The target is the probable chemoreceptor glutamine deamidase CheD from Bacillota.

Target sequence: MAEFAVSRAPQKITTLGLGSCVGASIFDPLVKVGGMIHIMLPYSSMALKSENPAKFADTGLPLLVERLEQLGASRSRMFMKIVGGAEMFKIDGPDDRLRIGARNIEAVESICQEMSLPIVARSVGGNTGKSIVLNLEDGSVQIRMISGIIVI

Starting binder: QKIKKNEIEIKDLEESLQAFKEDFNYIEYLFKQGEIKDKKQLKKLKKDFEKQKEKFKKEIEKLKKI

Here is the predicted structure of the unmutated complex.
Amino acid sequence: MAEFAVSRAPQKITTLGLGSCVGASIFDPLVKVGGMIHIMLPYSSMALKSENPAKFADTGLPLLVERLEQLGASRSRMFMKIVGGAEMFKIDGPDDRLRIGARNIEAVESICQEMSLPIVARSVGGNTGKSIVLNLEDGSVQIRMISGIIVI
Amino acid sequence: QKIKKNEIEIKDLEESLQAFKEDFNYIEYLFKQGEIKDKKQLKKLKKDFEKQKEKFKKEIEKLKKI
């Protein structure tokens, strides 16, 4: 799903079936405004044609922050949690370009560093799919996997 | 209790299958975009994808019989 959502307490935002994609939450705990984006590819330079900017880390994360600011969130209070970036297929050989999950994680980390947007929790990598729920009451992210449920 | 547990397991498997489908779509995207050009590798990955998709579907069907 190449989209994002923003809302406020008491809402919850759900993203299902993260494989190599990175689900990134951003939350302002003072005003309880937050959002979630489903990042599918690392950089917009990979676009074949005009594509939804929410699909890419480099265009999607700034867009999400902008929309949160329009709802009253402050850049200085925002923090992120990231989930996903798994390697769902075993890739034989040396070509790391097929490891899109790792590339997505690296891009998100790089873009957030450039934006001075702290990542305070991570559940990334591995080889299993994940589904997440962001709770805007407290910014918690529930992660559901075949192996069980954790909260970050 | 058993019915509720099976429903949760089915949901988890369906979401894992969605993650597999999504990942394969982006592998195909990389080939279409030209970043990855090895067509033999794409064919192998597609075969692996179809195998894993069938495995998920069979497990889901097994749980629904209970």

All structures and binding outcomes here are computational predictions, not measurements.

The first mutant, E35Y+Q41H, changes the binder's loop residue Glu35, which contacts target Arg97 and forms a salt bridge with Arg103, and its helix 2 residue Gln41, which rests against target Leu98. Predicted affinity is lower than that of the starting design. The mutant cannot be placed reliably on the target, so its contacts offer no explanation.

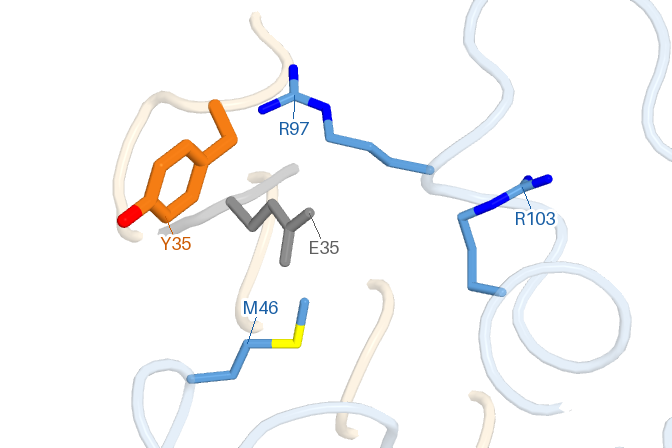
E35Y, with the old side chain in gray, the new one in orange, and target Met46, Arg97 and Arg103 in blue. Only one of the repeated predictions is pictured each time, with dashes for its possible hydrogen bonds; the description keeps to bonds found in a majority of the models.

In E15Q+Q33Y+L45W, the outgoing Glu15 touches target Leu16, hydrogen-bonds to Ser131 and pairs with Arg144, while binder Gln33 and Leu45 meet target Leu48 and Phe89, respectively. This mutant is a poorer predicted binder. Both new aromatic rings broaden their contacts, but Gln15 keeps only the bond to target Ser131. The lost salt bridge may outweigh the added packing.

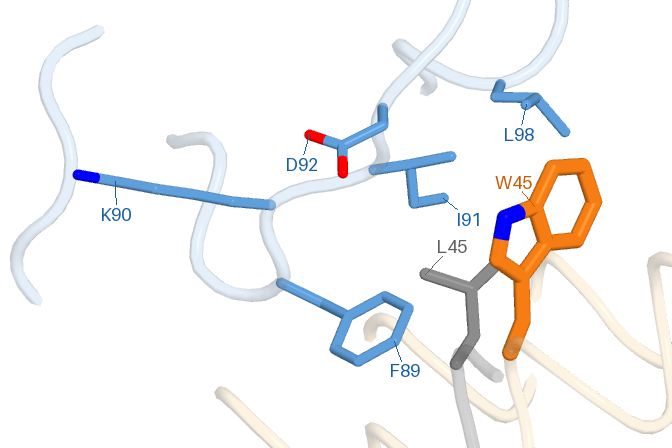
L45W beside target Phe89, Ile91 and Leu98.

E15L+E35M+I36M removes the glutamates paired with target Arg144 and Arg103, along with binder Ile36, which lies against target Arg97 and Leu98. Computed binding goes down. The methionines add contacts with target Met46 and Asp95, whereas the leucine only grazes Gly17 and Ser131. Nonpolar contact apparently does not repay the loss of the charge pairs.

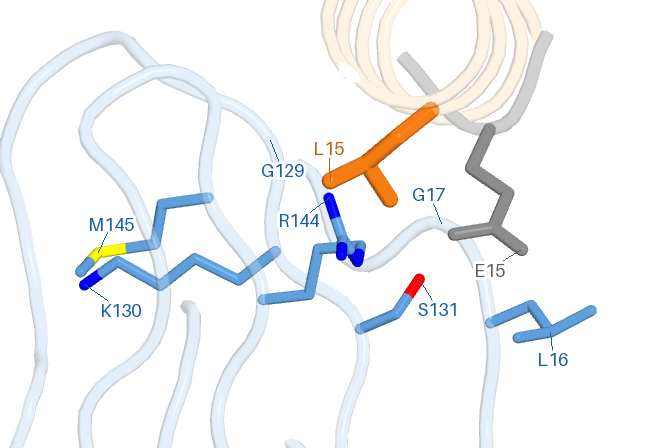
E15L near target Gly17, Ser131 and Arg144.

A19Q+E35Y enlarges binder Ala19, which sits against target Gly17, and replaces the glutamate facing target Arg97 and Arg103. The mutant is expected to be a weaker binder. The new Gln19 hydrogen-bonds to target His38, but the pose moves, and both the salt bridge to target Arg103 and the bond from binder Glu15 to target Ser131 disappear. Glutamine may be too large for the original fit.

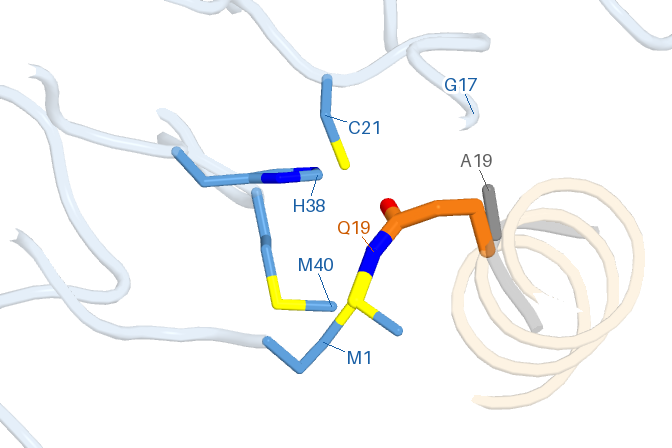
A19Q near target Gly17, Cys21 and His38, with the old binder superimposed on the new pose.

E15S+I36E shortens the partner of target Arg144 and puts a charge where isoleucine meets target Arg97 and Leu98. Predicted affinity is lower. Binder Ser15 reaches only target Leu16, the new glutamate finds no lasting partner, and in a shifted pose binder Tyr26 leaves target Cys21 and Met40. Both a charged and a hydrophobic anchor seem to be lost.

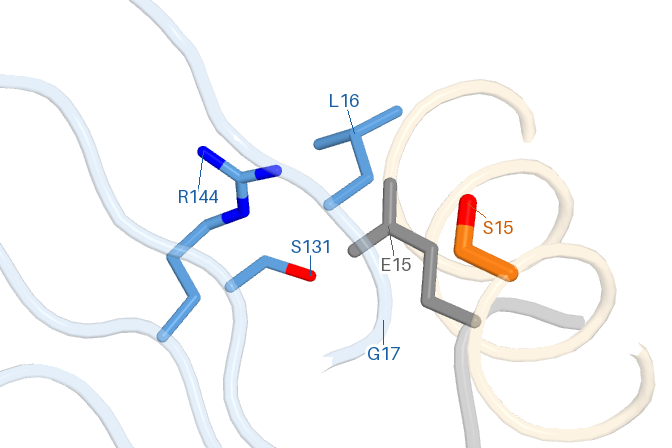
E15S with target Leu16, Ser131 and Arg144.

I36Y+L45Y substitutes tyrosines for the isoleucine beside target Arg97 and Leu98 and the leucine beside target Phe89. Computed binding is essentially unchanged, and the starting design remains the current lead. Both rings touch target Leu98, and binder Tyr45 reaches target Ile91, but neither retains the Arg97 or Phe89 contact, suggesting an even exchange.

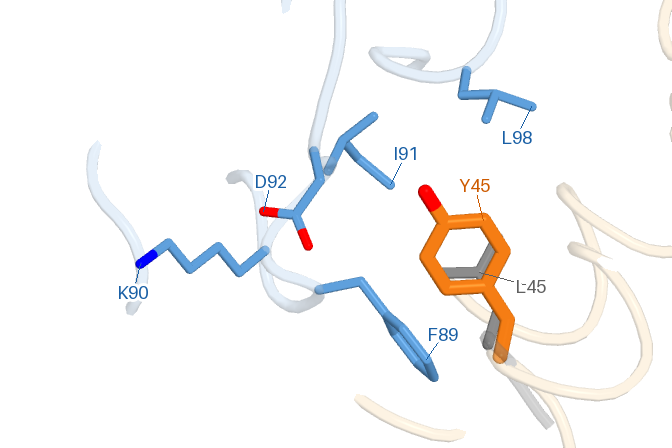
L45Y among target Phe89, Ile91 and Leu98.

Q18L+D23S alters binder helix 1, where Gln18 skims target Gly17 and the aspartate hydrogen-bonds to target Ser20 amid Gly19, Met88 and Phe89. The mutant is a better predicted binder and becomes the current lead. Its Leu18 settles against target Leu16 and Gly17, while its Ser23 preserves the bond to the target Ser20 backbone. Added hydrophobic contact is a plausible cause, although the replacements are not tested separately.

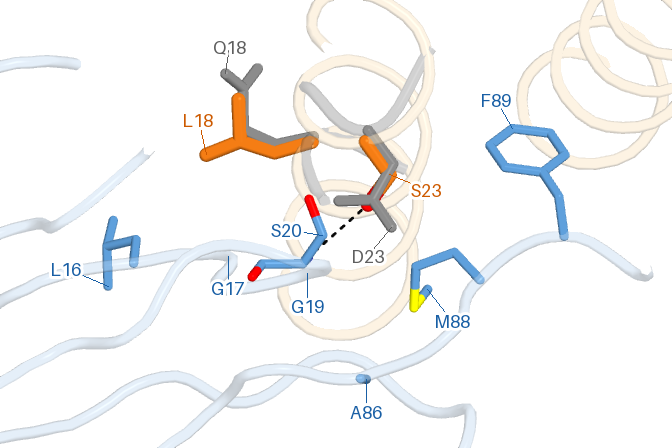
Q18L+D23S with target Leu16, Gly17, Ser20, Met88 and Phe89.

Q33S+E35Y changes the glutamine touching target Leu48 and the glutamate engaging target Arg97 and Arg103. Predicted affinity stays about level with the current lead, which is kept. Binder Ser33 still reaches target Leu48, and the tyrosine lies against target Met46 and Arg97, perhaps offsetting the missing salt bridge.

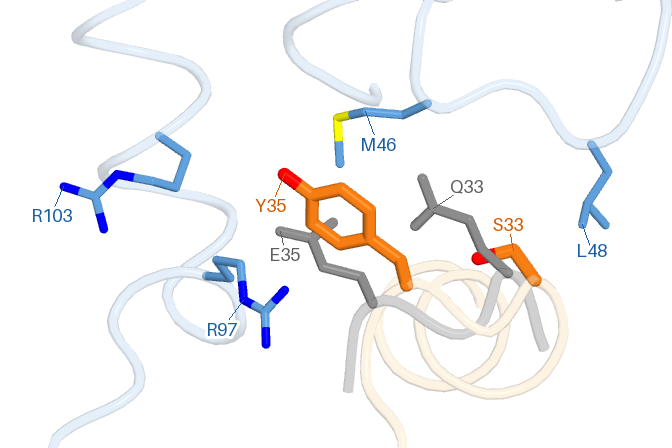
Q33S+E35Y facing target Met46, Leu48, Arg97 and Arg103.

E22Y+I36L replaces binder Glu22, hydrogen-bonded to target His38, and the isoleucine next to target Arg97 and Leu98. Computed binding goes down. Leucine keeps the same partners, but tyrosine trades the hydrogen bond for contact with target Met1, and binder Tyr29 loses its packing against target Glu51. A bulky ring may suit this polar spot poorly.

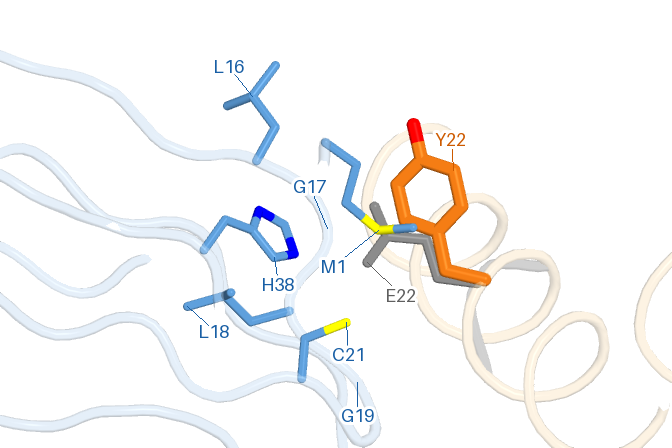
E22Y near target Met1 and His38.

In D12L+I27T, the original aspartate forms a salt bridge with target Arg144, and the isoleucine touches target Phe89. Predicted affinity is higher, and both replacements pass into the current lead. Binder Leu12 lies along target Arg144, Met145 and Ile146, and neighboring binder Leu13 also reaches Ile146. Because the new Thr27 makes only glancing contacts, the added hydrophobic patch is the likelier source of the gain.

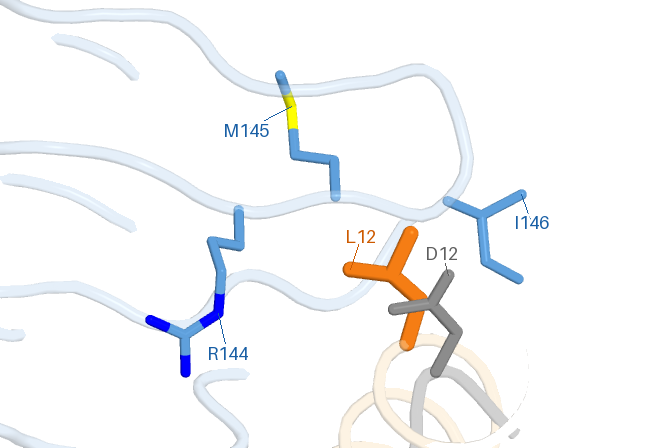
D12L alongside target Arg144, Met145 and Ile146.

T27L+K44N exchanges the threonine that brushes target Phe89, Leu98 and Ile100, and the lysine paired with target Asp92. The result is a poorer predicted binder. Although binder Leu27 makes firmer contact with target Phe89 and Leu98, the asparagine has no persistent partner, which points to the lost salt bridge as the probable cost.

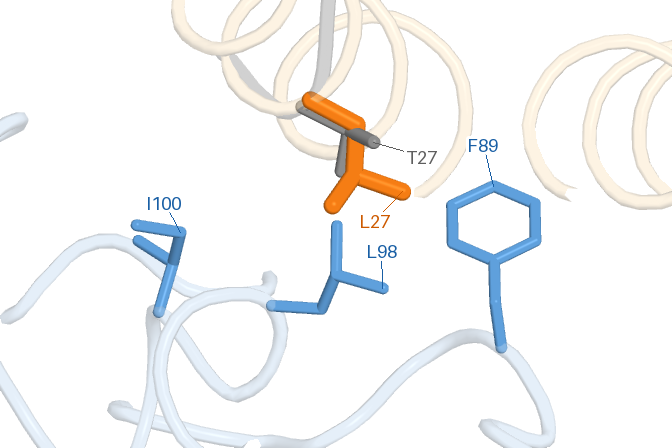
T27L with target Phe89, Leu98 and Ile100.

E22N+Y26I+E35Y changes binder Glu22, at target Met1 and His38; binder Tyr26, at target Met40 and Leu41; and binder Glu35, at target Arg97 and Arg103. Computed binding goes up, making this mutant the current lead. The asparagine hydrogen-bonds to the target Gly17 backbone, and the isoleucine retains Met40 and Leu41. The new tyrosine adds target Met46, keeps Arg97 and hydrogen-bonds to Arg103. This mix of packing and polar bonds may explain the gain, but no single replacement can be credited.

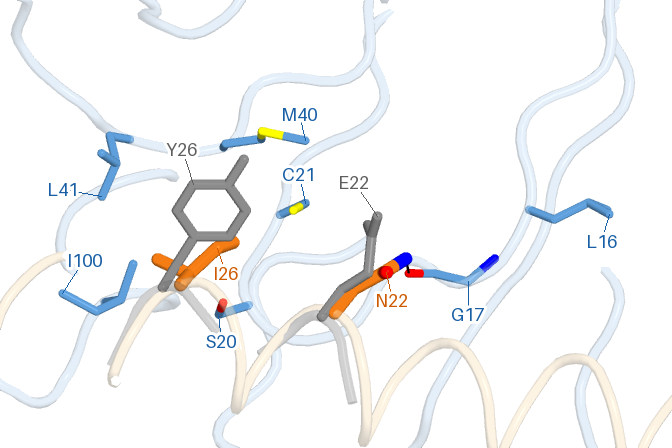
E22N and Y26I near target Gly17, Met40 and Leu41.

E9M+K11M acts early in binder helix 1, where Glu9 has no regular partner and Lys11 only just reaches target Arg144. Predicted affinity is about the same, and neither replacement is retained. Binder Met11 leans on target Arg144 and binder Met9 grazes target Ile146, but the binder's Leu12 and Glu15 lose some packing, so the changes may cancel.

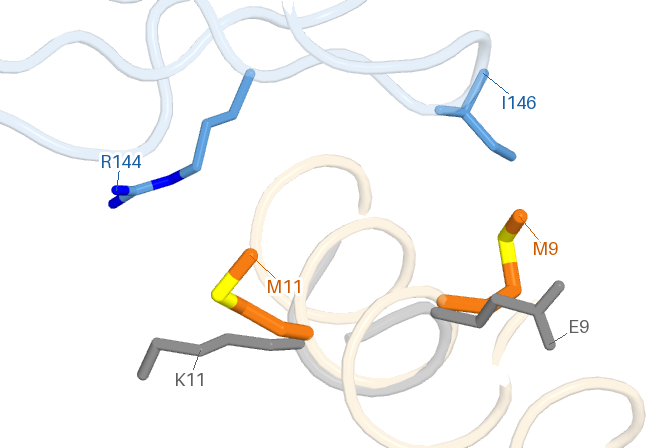
E9M+K11M beside target Arg144 and Ile146.

E15R+F31H+Q33S reverses the charge paired with target Arg144 and replaces binder Phe31 and Gln33, which contact target Leu98 and Leu48, respectively. This mutant is expected to be a weaker binder. Its Arg15 puts a positive charge near target Arg144, and its Leu12 loses its contacts, consistent with repulsion. The histidine's faint contact with target Leu98 and the serine's lack of a bond to the Leu48 backbone may also contribute.

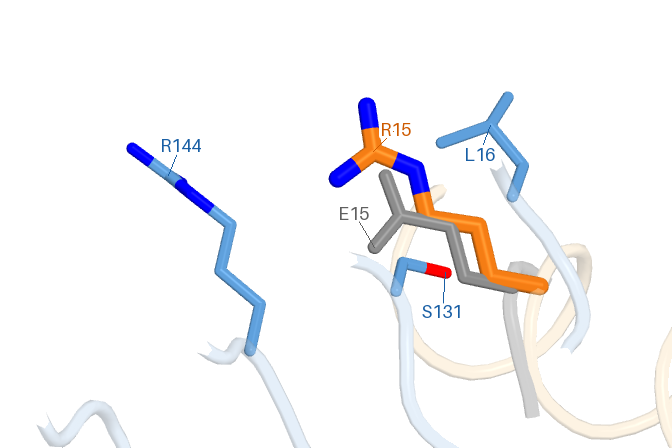
E15R with target Leu16, Ser131 and Arg144.

Y35E+K44R reverts the tyrosine at target Met46, Arg97 and Arg103 and swaps the lysine paired with target Asp92. Computed binding holds roughly steady, so the current lead stands. The glutamate regains its salt bridge to target Arg103, while the arginine keeps the one to target Asp92 and bonds to the Lys90 backbone. Preserved charge complementarity probably explains the tolerance.

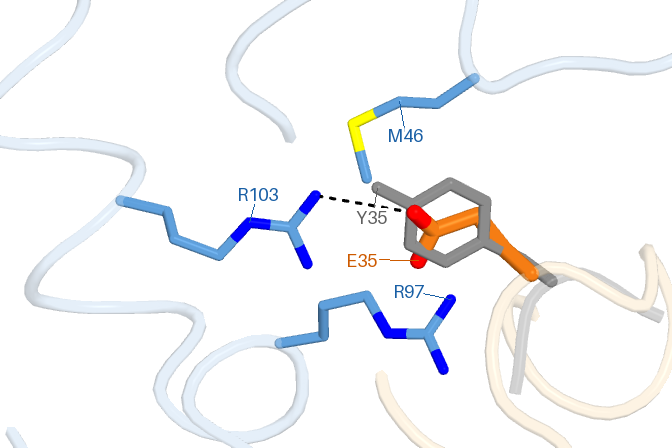
Y35E facing target Met46, Arg97 and Arg103.

S23D+Y35E pairs the same tyrosine reversion with replacement of the serine at target Ser20 and Met88. Predicted affinity is similar, and the mutant is not carried forward. Binder Asp23 adds contacts with target Gly19, Phe89 and the Ser20 side chain, but the glutamate does not bond to target Arg103. Either small polar residue seems adequate at binder position 23.

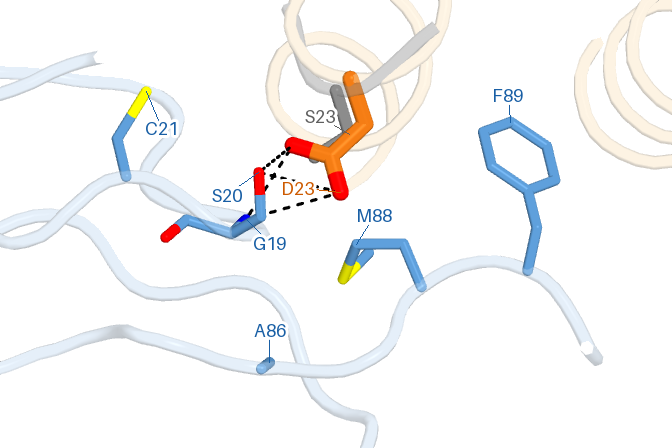
S23D among target Gly19, Ser20, Met88 and Phe89.

E15I+I26Q replaces the glutamate at target Leu16, Ser131 and Arg144, and the isoleucine at target Met40 and Leu41. The mutant is a poorer predicted binder. Its Gln26 hydrogen-bonds to target Ser20 and the Met40 backbone, and its Ile15 touches target Lys130, Ser131 and Arg144. These contacts apparently cannot make up for the lost salt bridge and the broken bond between binder Tyr35 and target Arg103.

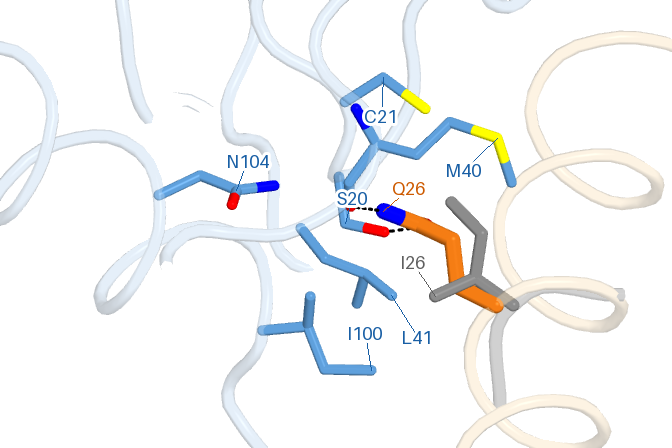
I26Q near target Ser20, Cys21, Met40 and Ile100.

The best design overall carries D12L+Q18L+E22N+D23S+Y26I+I27T+E35Y. It is a far better predicted binder than the starting design, and its interface is modelled with confidence.

Final binder: QKIKKNEIEIKLLEESLLAFKNSFNITEYLFKQGYIKDKKQLKKLKKDFEKQKEKFKKEIEKLKKI

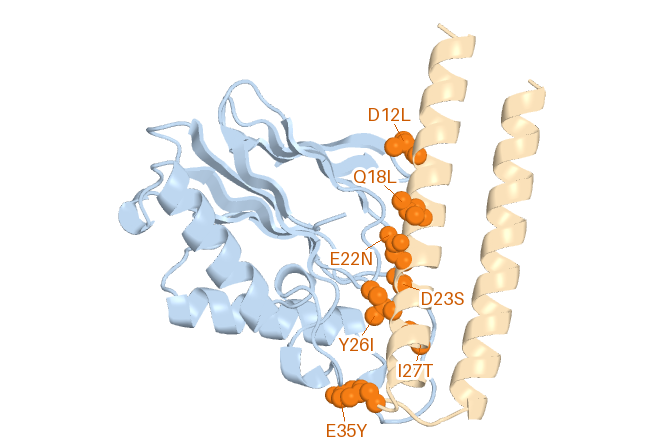
The final complex, with the target in pale blue, the binder in pale orange and side chains that differ from the start as orange spheres.

Against CheD, the predictions favor a largely hydrophobic binder face held by specific charge pairs. Helix 1 carries most of the interface: leucine at position 12 covers the target's Arg144, Met145 and Ile149, leucine at 18 covers its Leu16 and Gly17, and nonpolar residues at 26 and 30 cover the region around its Leu41. Binder Phe20, Phe24, Leu45 and Phe49 gather around target Phe89, while binder Phe31 and Ile36 meet target Leu98. The favored charges are glutamate at binder position 15, opposite target Arg144, and lysine or arginine at 44, opposite target Asp92. Binder positions 22 and 23 suit compact hydrogen-bonding side chains, and 35 accepts tyrosine or glutamate.

Because every mutant combines replacements, these preferences are inferences. The most consistent is to keep binder Glu15, since predicted affinity is lower in every mutant that replaces it. The predictions also lean against bulk at binder positions 19 and 22, a negative charge at 36 and loss of the positive charge at 44, even when the mutant gains contacts elsewhere.